# A nanobody against a nucleotidyl transferase domain

The surface covered by this nanobody was made of a helix bearing phenylalanines and charged residues, together with neighboring strands and loops. It belonged to a polymerase nucleotidyl transferase domain-containing protein from Actinomycetes. All structures and binding outcomes described here were predicted by computation, and none was measured.

Target sequence: MADKVTIDTKALAEACARFGVARLRVFGSVLTDHFDPYTSDIDFLVDFQAGRNDRFADFFGLQDELTRIFGRKIDLVVAESVKNPYFKSSVLRGAEDVYAA

Starting nanobody: EVQLVESGGGLVQAGGSLRLFCAASGFTLSDYVVAWLRQAPGKRREWVAYITSDGSTKYADSVRDRFTISRDNAKNTVSLQMNSLKPEDTAIYFCAAPYDFGKGGSGRRRSTAHWGQGTQVTVSS

A model of the two together, with the target as the first chain:
Amino acid sequence: MADKVTIDTKALAEACARFGVARLRVFGSVLTDHFDPYTSDIDFLVDFQAGRNDRFADFFGLQDELTRIFGRKIDLVVAESVKNPYFKSSVLRGAEDVYAA
Amino acid sequence: EVQLVESGGGLVQAGGSLRLFCAASGFTLSDYVVAWLRQAPGKRREWVAYITSDGSTKYADSVRDRFTISRDNAKNTVSLQMNSLKPEDTAIYFCAAPYDFGKGGSGRRRSTAHWGQGTQVTVSS
Repeated sequence: MADKVTIDTKALAEACARFGVARLRVFGSVLTDHFDPYTSDIDFLVDFQAGRNDRFADFFGLQDELTRIFGRKIDLVVAESVKNPYFKSSVLRGAEDVYAA
Repeated sequence: EVQLVESGGGLVQAGGSLRLFCAASGFTLSDYVVAWLRQAPGKRREWVAYITSDGSTKYADSVRDRFTISRDNAKNTVSLQMNSLKPEDTAIYFCAAPYDFGKGGSGRRRSTAHWGQGTQVTVSS
């Protein structure tokens, strides 16, 4: 991932702390040769910490911060919401950590 | 083919009201959380209100008691009633339909959120 996209790791950590992220991973095309560093979206998989008061406010806040940090459209997937076993296996097998609390 | 379209924006005097609509085509909103967000000039986009698939609602503090979000599953729409409008409510308003987290991912990498293109609301003093 790092050789395809510049990461402001301080800004990323601050955003994740602000919105109660336990773990943030990347998956999808950013990990492949199909990723276009100028046009491709970045897919993120998020685990939120337990006991969050407003998980949708956390989701929208994190979405907007990641968009700002990476300067491009991002897709944010909540790990607990992934129920399709083929998608789940595909995502989990290839996903790469970018933040852990 | 999958679209969200906002409508109902316009120019209104302070103290007035507007109703915004978010209409979906190509997919069914009943399984989604639908949110309104707004972006004022020179400011970051902020969430305003959301309604869950089961009808629960939540509002940002700045709009509580003035805005009401509601869902019409028969028309595949969500609306935002905005009363007692203030100049600081001036913004482009967007609707977004992230999948309700309890329903799981139905698409592979694509679909935690659908976004509209926005509708302008201008509140004059």

Numbering runs sequentially along each chain rather than by an antibody scheme, and residues belong to the binder unless marked as the target's. Each round altered the baseline, meaning the best design up to that point.

## CDR1 and CDR3 against the target's phenylalanines

Round 1 made the change A35E in CDR1, where alanine rested against target F60. The calculation disfavored it. No reliable binding pose emerged, plausibly because burying a carboxylate beside an aromatic ring strips away its water without supplying a polar partner.

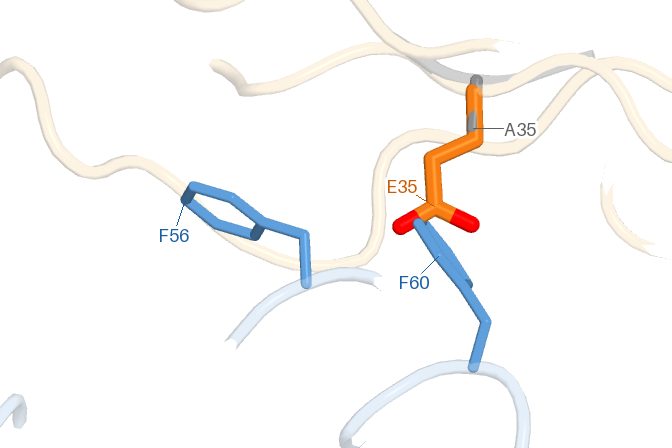
A35E is shown with target F56 and F60, with the old side chain in gray, the new one in orange and target residues in blue. These views use one predicted model apiece and draw its polar contacts as dashes; the text goes by what most predictions agree on, which may be fewer bonds.

Round 2 tried V33L, also in CDR1, at a valine that packed against target F56. It came out behind in the prediction, and its placement on the target was uncertain. Leucine is hydrophobic too, so size or branching probably mattered here.

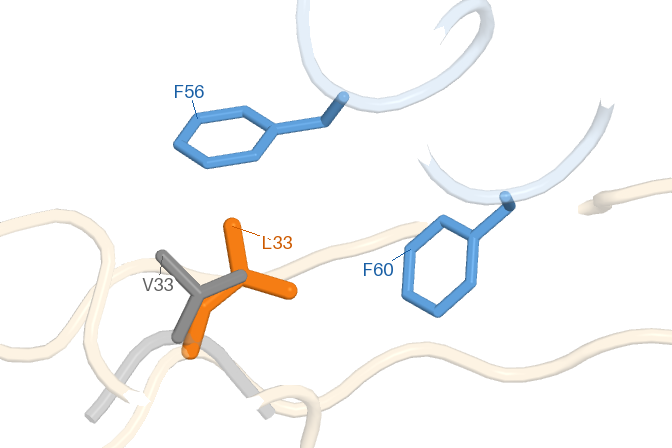
V33L is shown beside target F56 and F60.

Round 3 combined F101E/R110H in CDR3. F101 lay against target R55, F56, F59 and V78, while R110 formed salt bridges with target D41 and D75. The pair was predicted to weaken binding. The model gave no dependable complex; lost aromatic packing, lost positive charge or both could have been responsible.

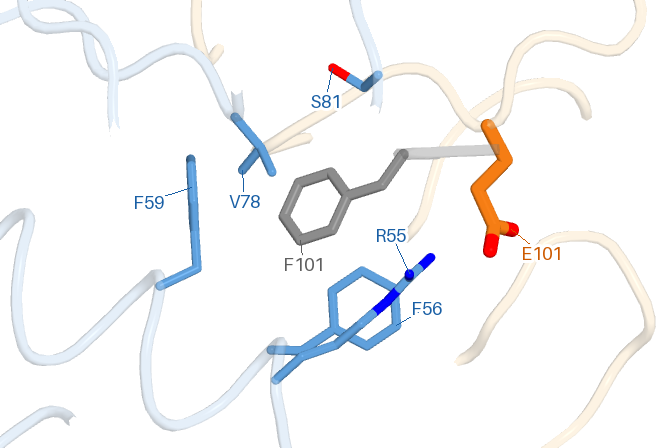
F101E is shown among target R55, F56, F59, V78 and S81.

Round 4 applied V33T to the valine touching target F56. This was predicted to be harmful, and the pose was left in doubt. Threonine has nearly valine's shape but trades a methyl for a hydroxyl, suggesting that this contact needed nonpolar character as well as fit.

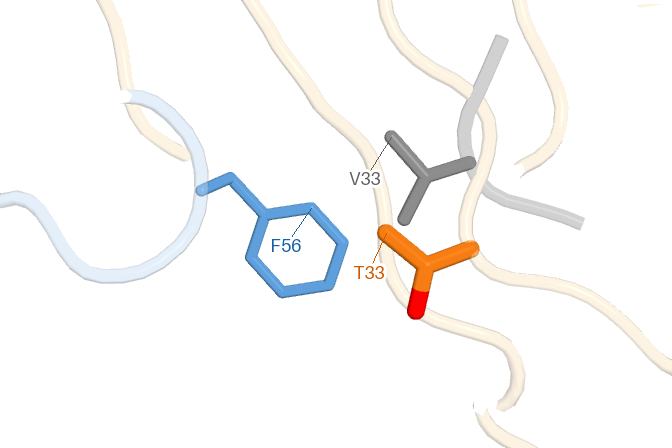
V33T is shown next to target F56.

## CDR2 and CDR3 around target D54, R55 and S81

Round 5 paired K58W/G102D. K58, in CDR2, lay against target D54 and formed a salt bridge with it, whereas G102, in CDR3, only grazed target R55. The modelled interface deteriorated, leaving no trustworthy contacts to inspect. Removing the salt bridge was a plausible cause, although neither change was tested alone.

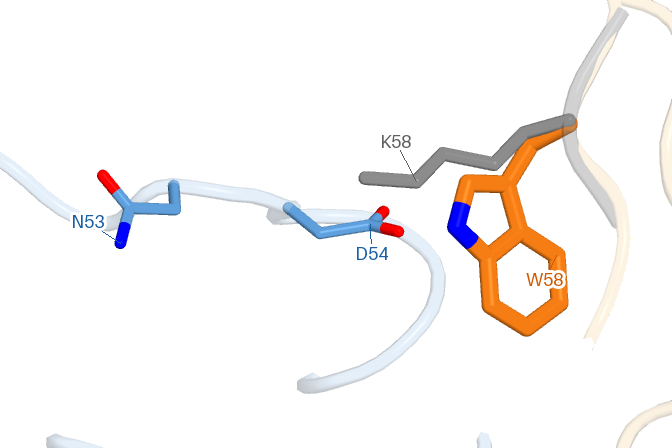
K58W is shown with target N53 and D54.

Round 6, still working from the starting design, made G102L at the glycine that brushed target R55. The calculation favored it, and it became the baseline. The leucine packed against target F56, probably covering aromatic surface that glycine, having no side chain, could not reach.

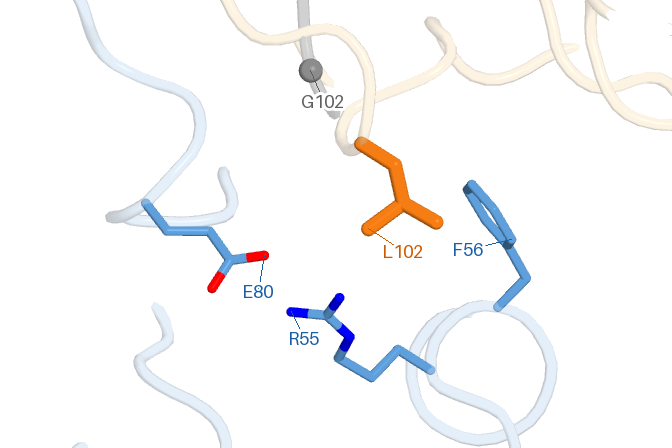
G102L is shown near target R55, F56 and E80.

Round 7 introduced S106R/R109P in CDR3. S106 hydrogen-bonded to the backbone of target S81 through both its backbone and its side chain; R109 had no consistent partner. The variant fell behind in the prediction and could not be placed with confidence. Arginine may have disrupted the serine's close fit, or proline may have distorted the loop.

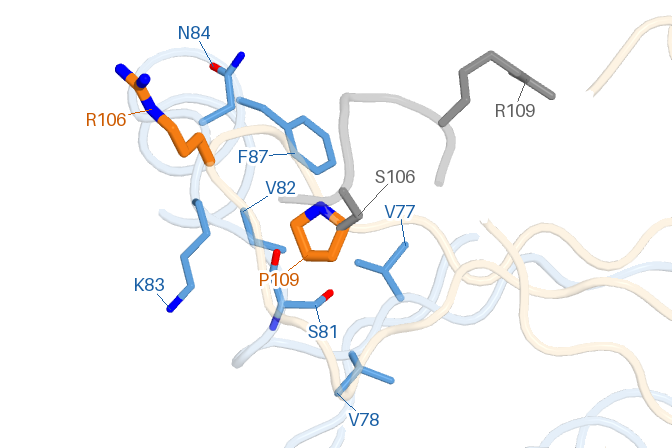
S106R/R109P is shown with nearby target residues, including V78, S81, K83 and F87.

## The CDR3 loop and its neighbors

Round 8 brought together P98V/L102D. P98 sat against target F59 and F60, and L102 against target F56. The pair was predicted to strengthen binding greatly, and both changes entered the baseline.

V98 kept the proline's partners, while D102 still touched target F56 and added a salt bridge to target R55. Elsewhere, Y50 reached target A57, W115 met target D64, and K58 hydrogen-bonded to the backbone of target N53. Target D54 lost its hydrogen bond with Y50 and its packing with K58. Charge pairing and release from proline's backbone constraint may both have helped. The result also hinted that K58W had been the liability in round 5.

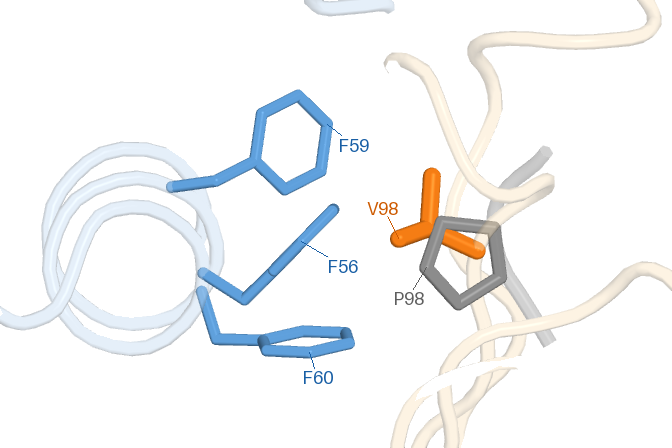
P98V is shown against target F56, F59 and F60.

Round 9 tested G104S at a CDR3 glycine with no lasting target contact. It was disfavored by the calculation. Serine found no steady partner either, so the contacts did not explain the result.

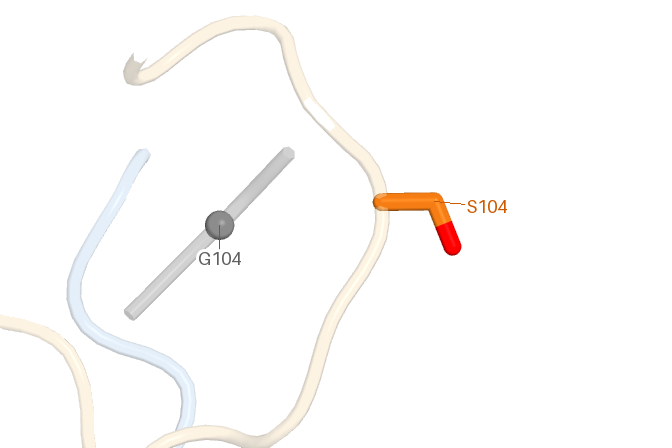
G104S is shown with no target residue near enough to draw.

Round 10 made V33I/V98L, where V33 touched target F56 and V98 touched target F59 and F60. The modelled interface deteriorated sharply, and no credible pose remained. Each change added just one carbon, which suggested little spare room at one or both positions.

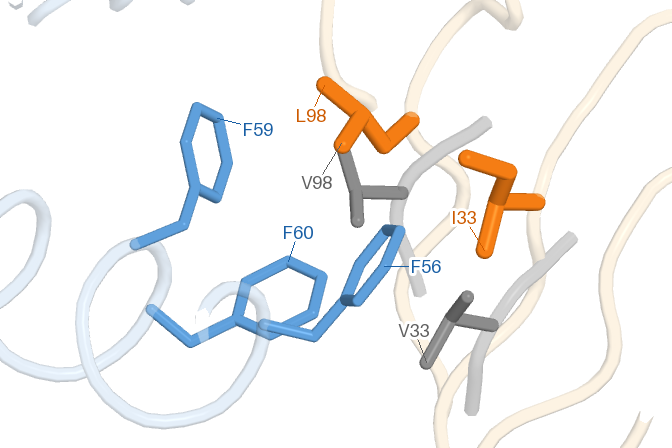
V33I/V98L is shown with target F56, F59 and F60.

Round 11 tried S111V/T112D farther along CDR3. S111 leaned on target V77, and T112 hydrogen-bonded to target D75. The pair was predicted to be harmless but no real advance, so the baseline stood. V111 packed against target F59 and D112 had no stable contact, while R45 gained packing with target D64 and W115 with target F60. The new packing may have offset the lost hydrogen bond.

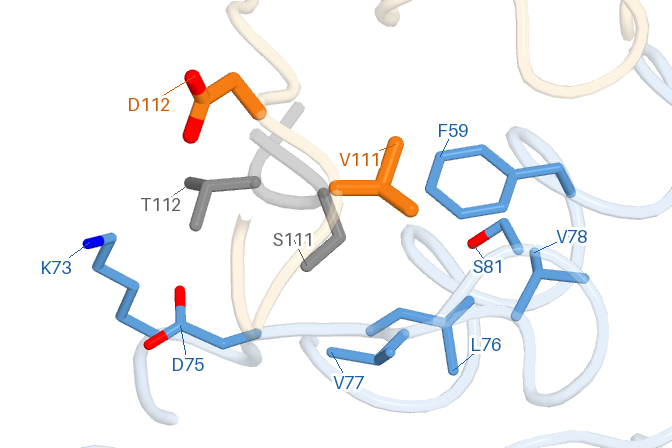
S111V/T112D is shown with nearby target residues, including F59, D75 and V77.

Round 12 combined V98P/K103S. V98 lay against target F59 and F60, while K103 had no regular partner. The variant came out far behind in the prediction, with its binding mode unresolved. This was consistent with valine having contributed in round 8, although an effect of K103S could not be excluded.

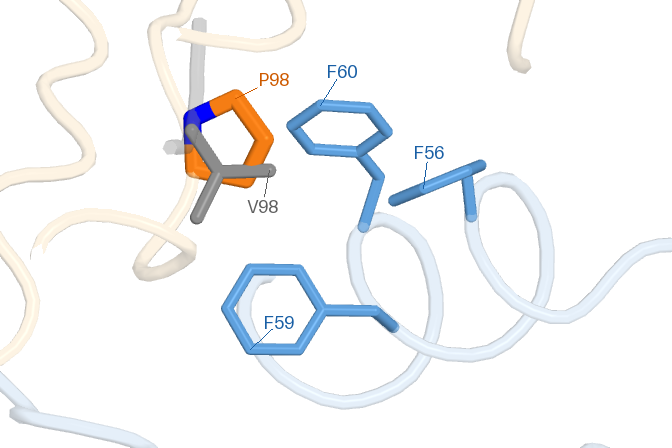
V98P is shown beside target F56, F59 and F60.

Round 13 introduced A35F/D102Y. A35 touched target F60; D102 paired with target R55 and touched target F56. The calculation strongly disfavored the combination. F35 contacted target F56, A57 and F60, and Y102 lay against target R55 and F56, but the salt bridge disappeared, as did W115's packing with target D64. Crowding or the lost charge pair probably outweighed the added aromatic contact.

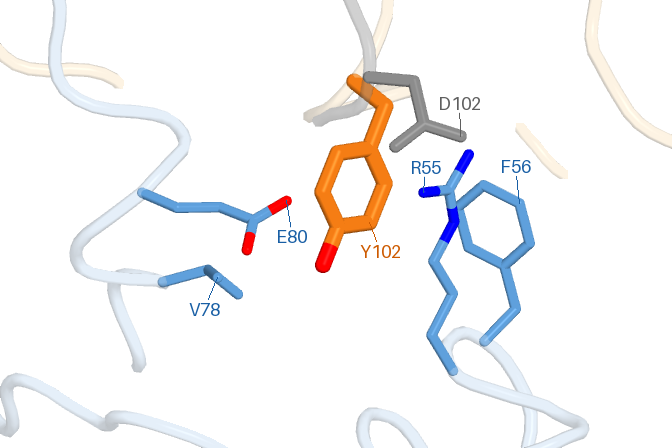
D102Y is shown with target R55, F56, V78 and E80.

Round 14 paired G104S/G107D. G104 lacked a steady contact, and G107 just brushed target F87. The modelled interface improved, and both changes were carried forward. S104 only grazed target K83, as D107 did target V77 and F87. However, F101 now reached target S81, and S106 packed against target V78 and hydrogen-bonded to its backbone. Since G104S alone had fallen behind this same baseline, G107D appeared to make the difference, perhaps by settling the loop so that its neighbors fitted better.

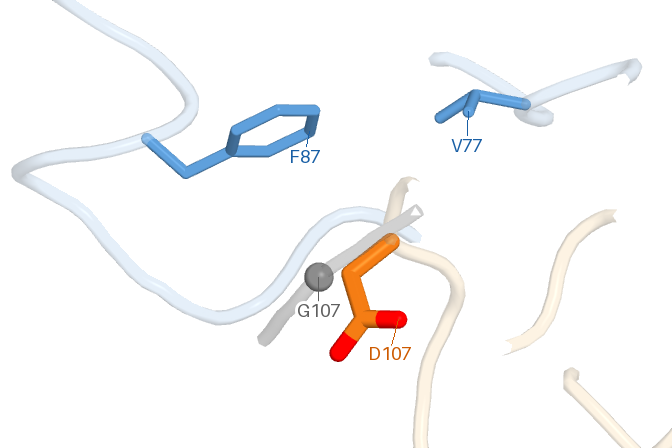
G107D is shown near target V77 and F87.

## The aromatic patch and its polar rim

Round 15 made V33R/A97W. V33 rested on target F56, and A97, in CDR3, made marginal contact with target F60. The pair was predicted to be very harmful. No convincing complex formed in the model, possibly because a long charged chain, a bulky ring or both could not fit against the phenylalanines.

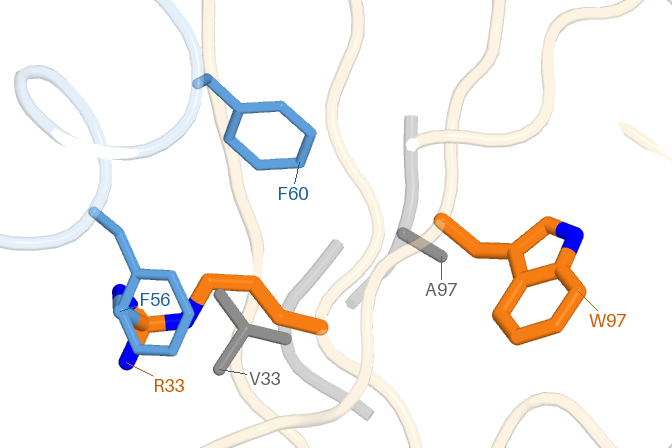
V33R/A97W is shown with target F56 and F60.

Round 16 tested Y50F/T112P. Y50, in CDR2, covered target D54, F56 and A57; T112 touched target K73 and hydrogen-bonded to target D75. Predicted binding weakened greatly. F50 retained only target F56, and P112 lay against target D75 without the hydrogen bond. F101 gained contact with target R55 and R110 with target V77, but W47 lost target D54, V98 lost target F56, and S106 lost its hydrogen bond to target V78. Either missing hydroxyl, or proline's rigidity, may have shifted the fit.

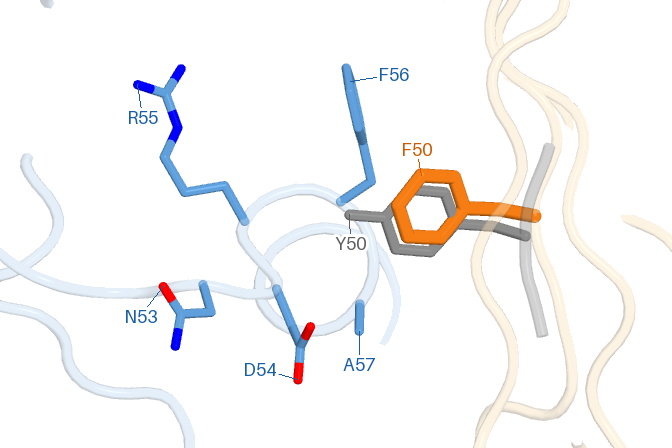
Y50F is shown alongside target N53, D54, R55, F56 and A57.

Round 17 applied D102L/D107G. D102 paired with target R55 and touched target F56, while D107 skimmed target V77 and F87. The prediction put the variant far behind. L102 kept the packing but not the salt bridge, and G107 grazed target S81, V82 and K83. R110 gained salt bridges to target D43 and D75, and R45 packed against target D64. Meanwhile, Y50 lost target D54, V98 lost target F56, and S106 lost its hydrogen bond to target V78. One or both aspartates probably supported the wider fit.

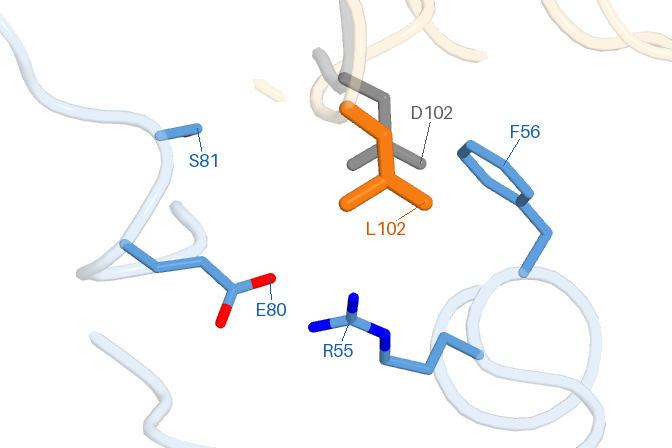
D102L is shown near target R55, F56, E80 and S81.

## The whole interface

The best design was the baseline set in round 14. It differed from the start by P98V/G102D/G104S/G107D and came out far ahead of it, with a confidently predicted interface.

Final nanobody: EVQLVESGGGLVQAGGSLRLFCAASGFTLSDYVVAWLRQAPGKRREWVAYITSDGSTKYADSVRDRFTISRDNAKNTVSLQMNSLKPEDTAIYFCAAVYDFDKSGSDRRRSTAHWGQGTQVTVSS

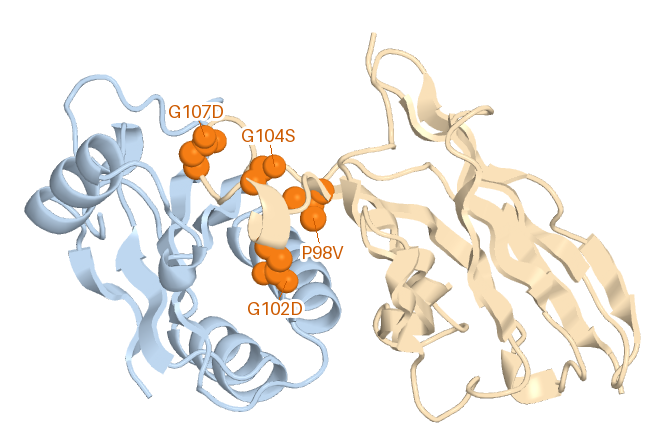
The final complex is shown with the target in pale blue, the binder in pale orange and the side chains that differ from the start as orange spheres.

The predictions favored a closely fitted, nonpolar cover for target F56, F59 and F60: valines at binder positions 33 and 98, alanine at 35 and phenylalanine at 101. Around it, the preferred design matched charges, pairing D102 with target R55, K58 with target D54, R45 with target D64 and R108 with target D43, although R45 and R108 were never varied. It kept tyrosine at 50, used small hydrogen-bonding residues at 106 and 112 to hold target V78, S81 and D75, and had aspartate at 107, possibly to shape the loop.

The calculations disfavored variants with added bulk or polarity at 33 and 35, leucine or proline at 98, or charge at 101, as well as those giving up the salt bridges at 58 and 102. Much of that evidence came from paired changes, but overall the predictions favored snug packing and complementary charges over larger side chains.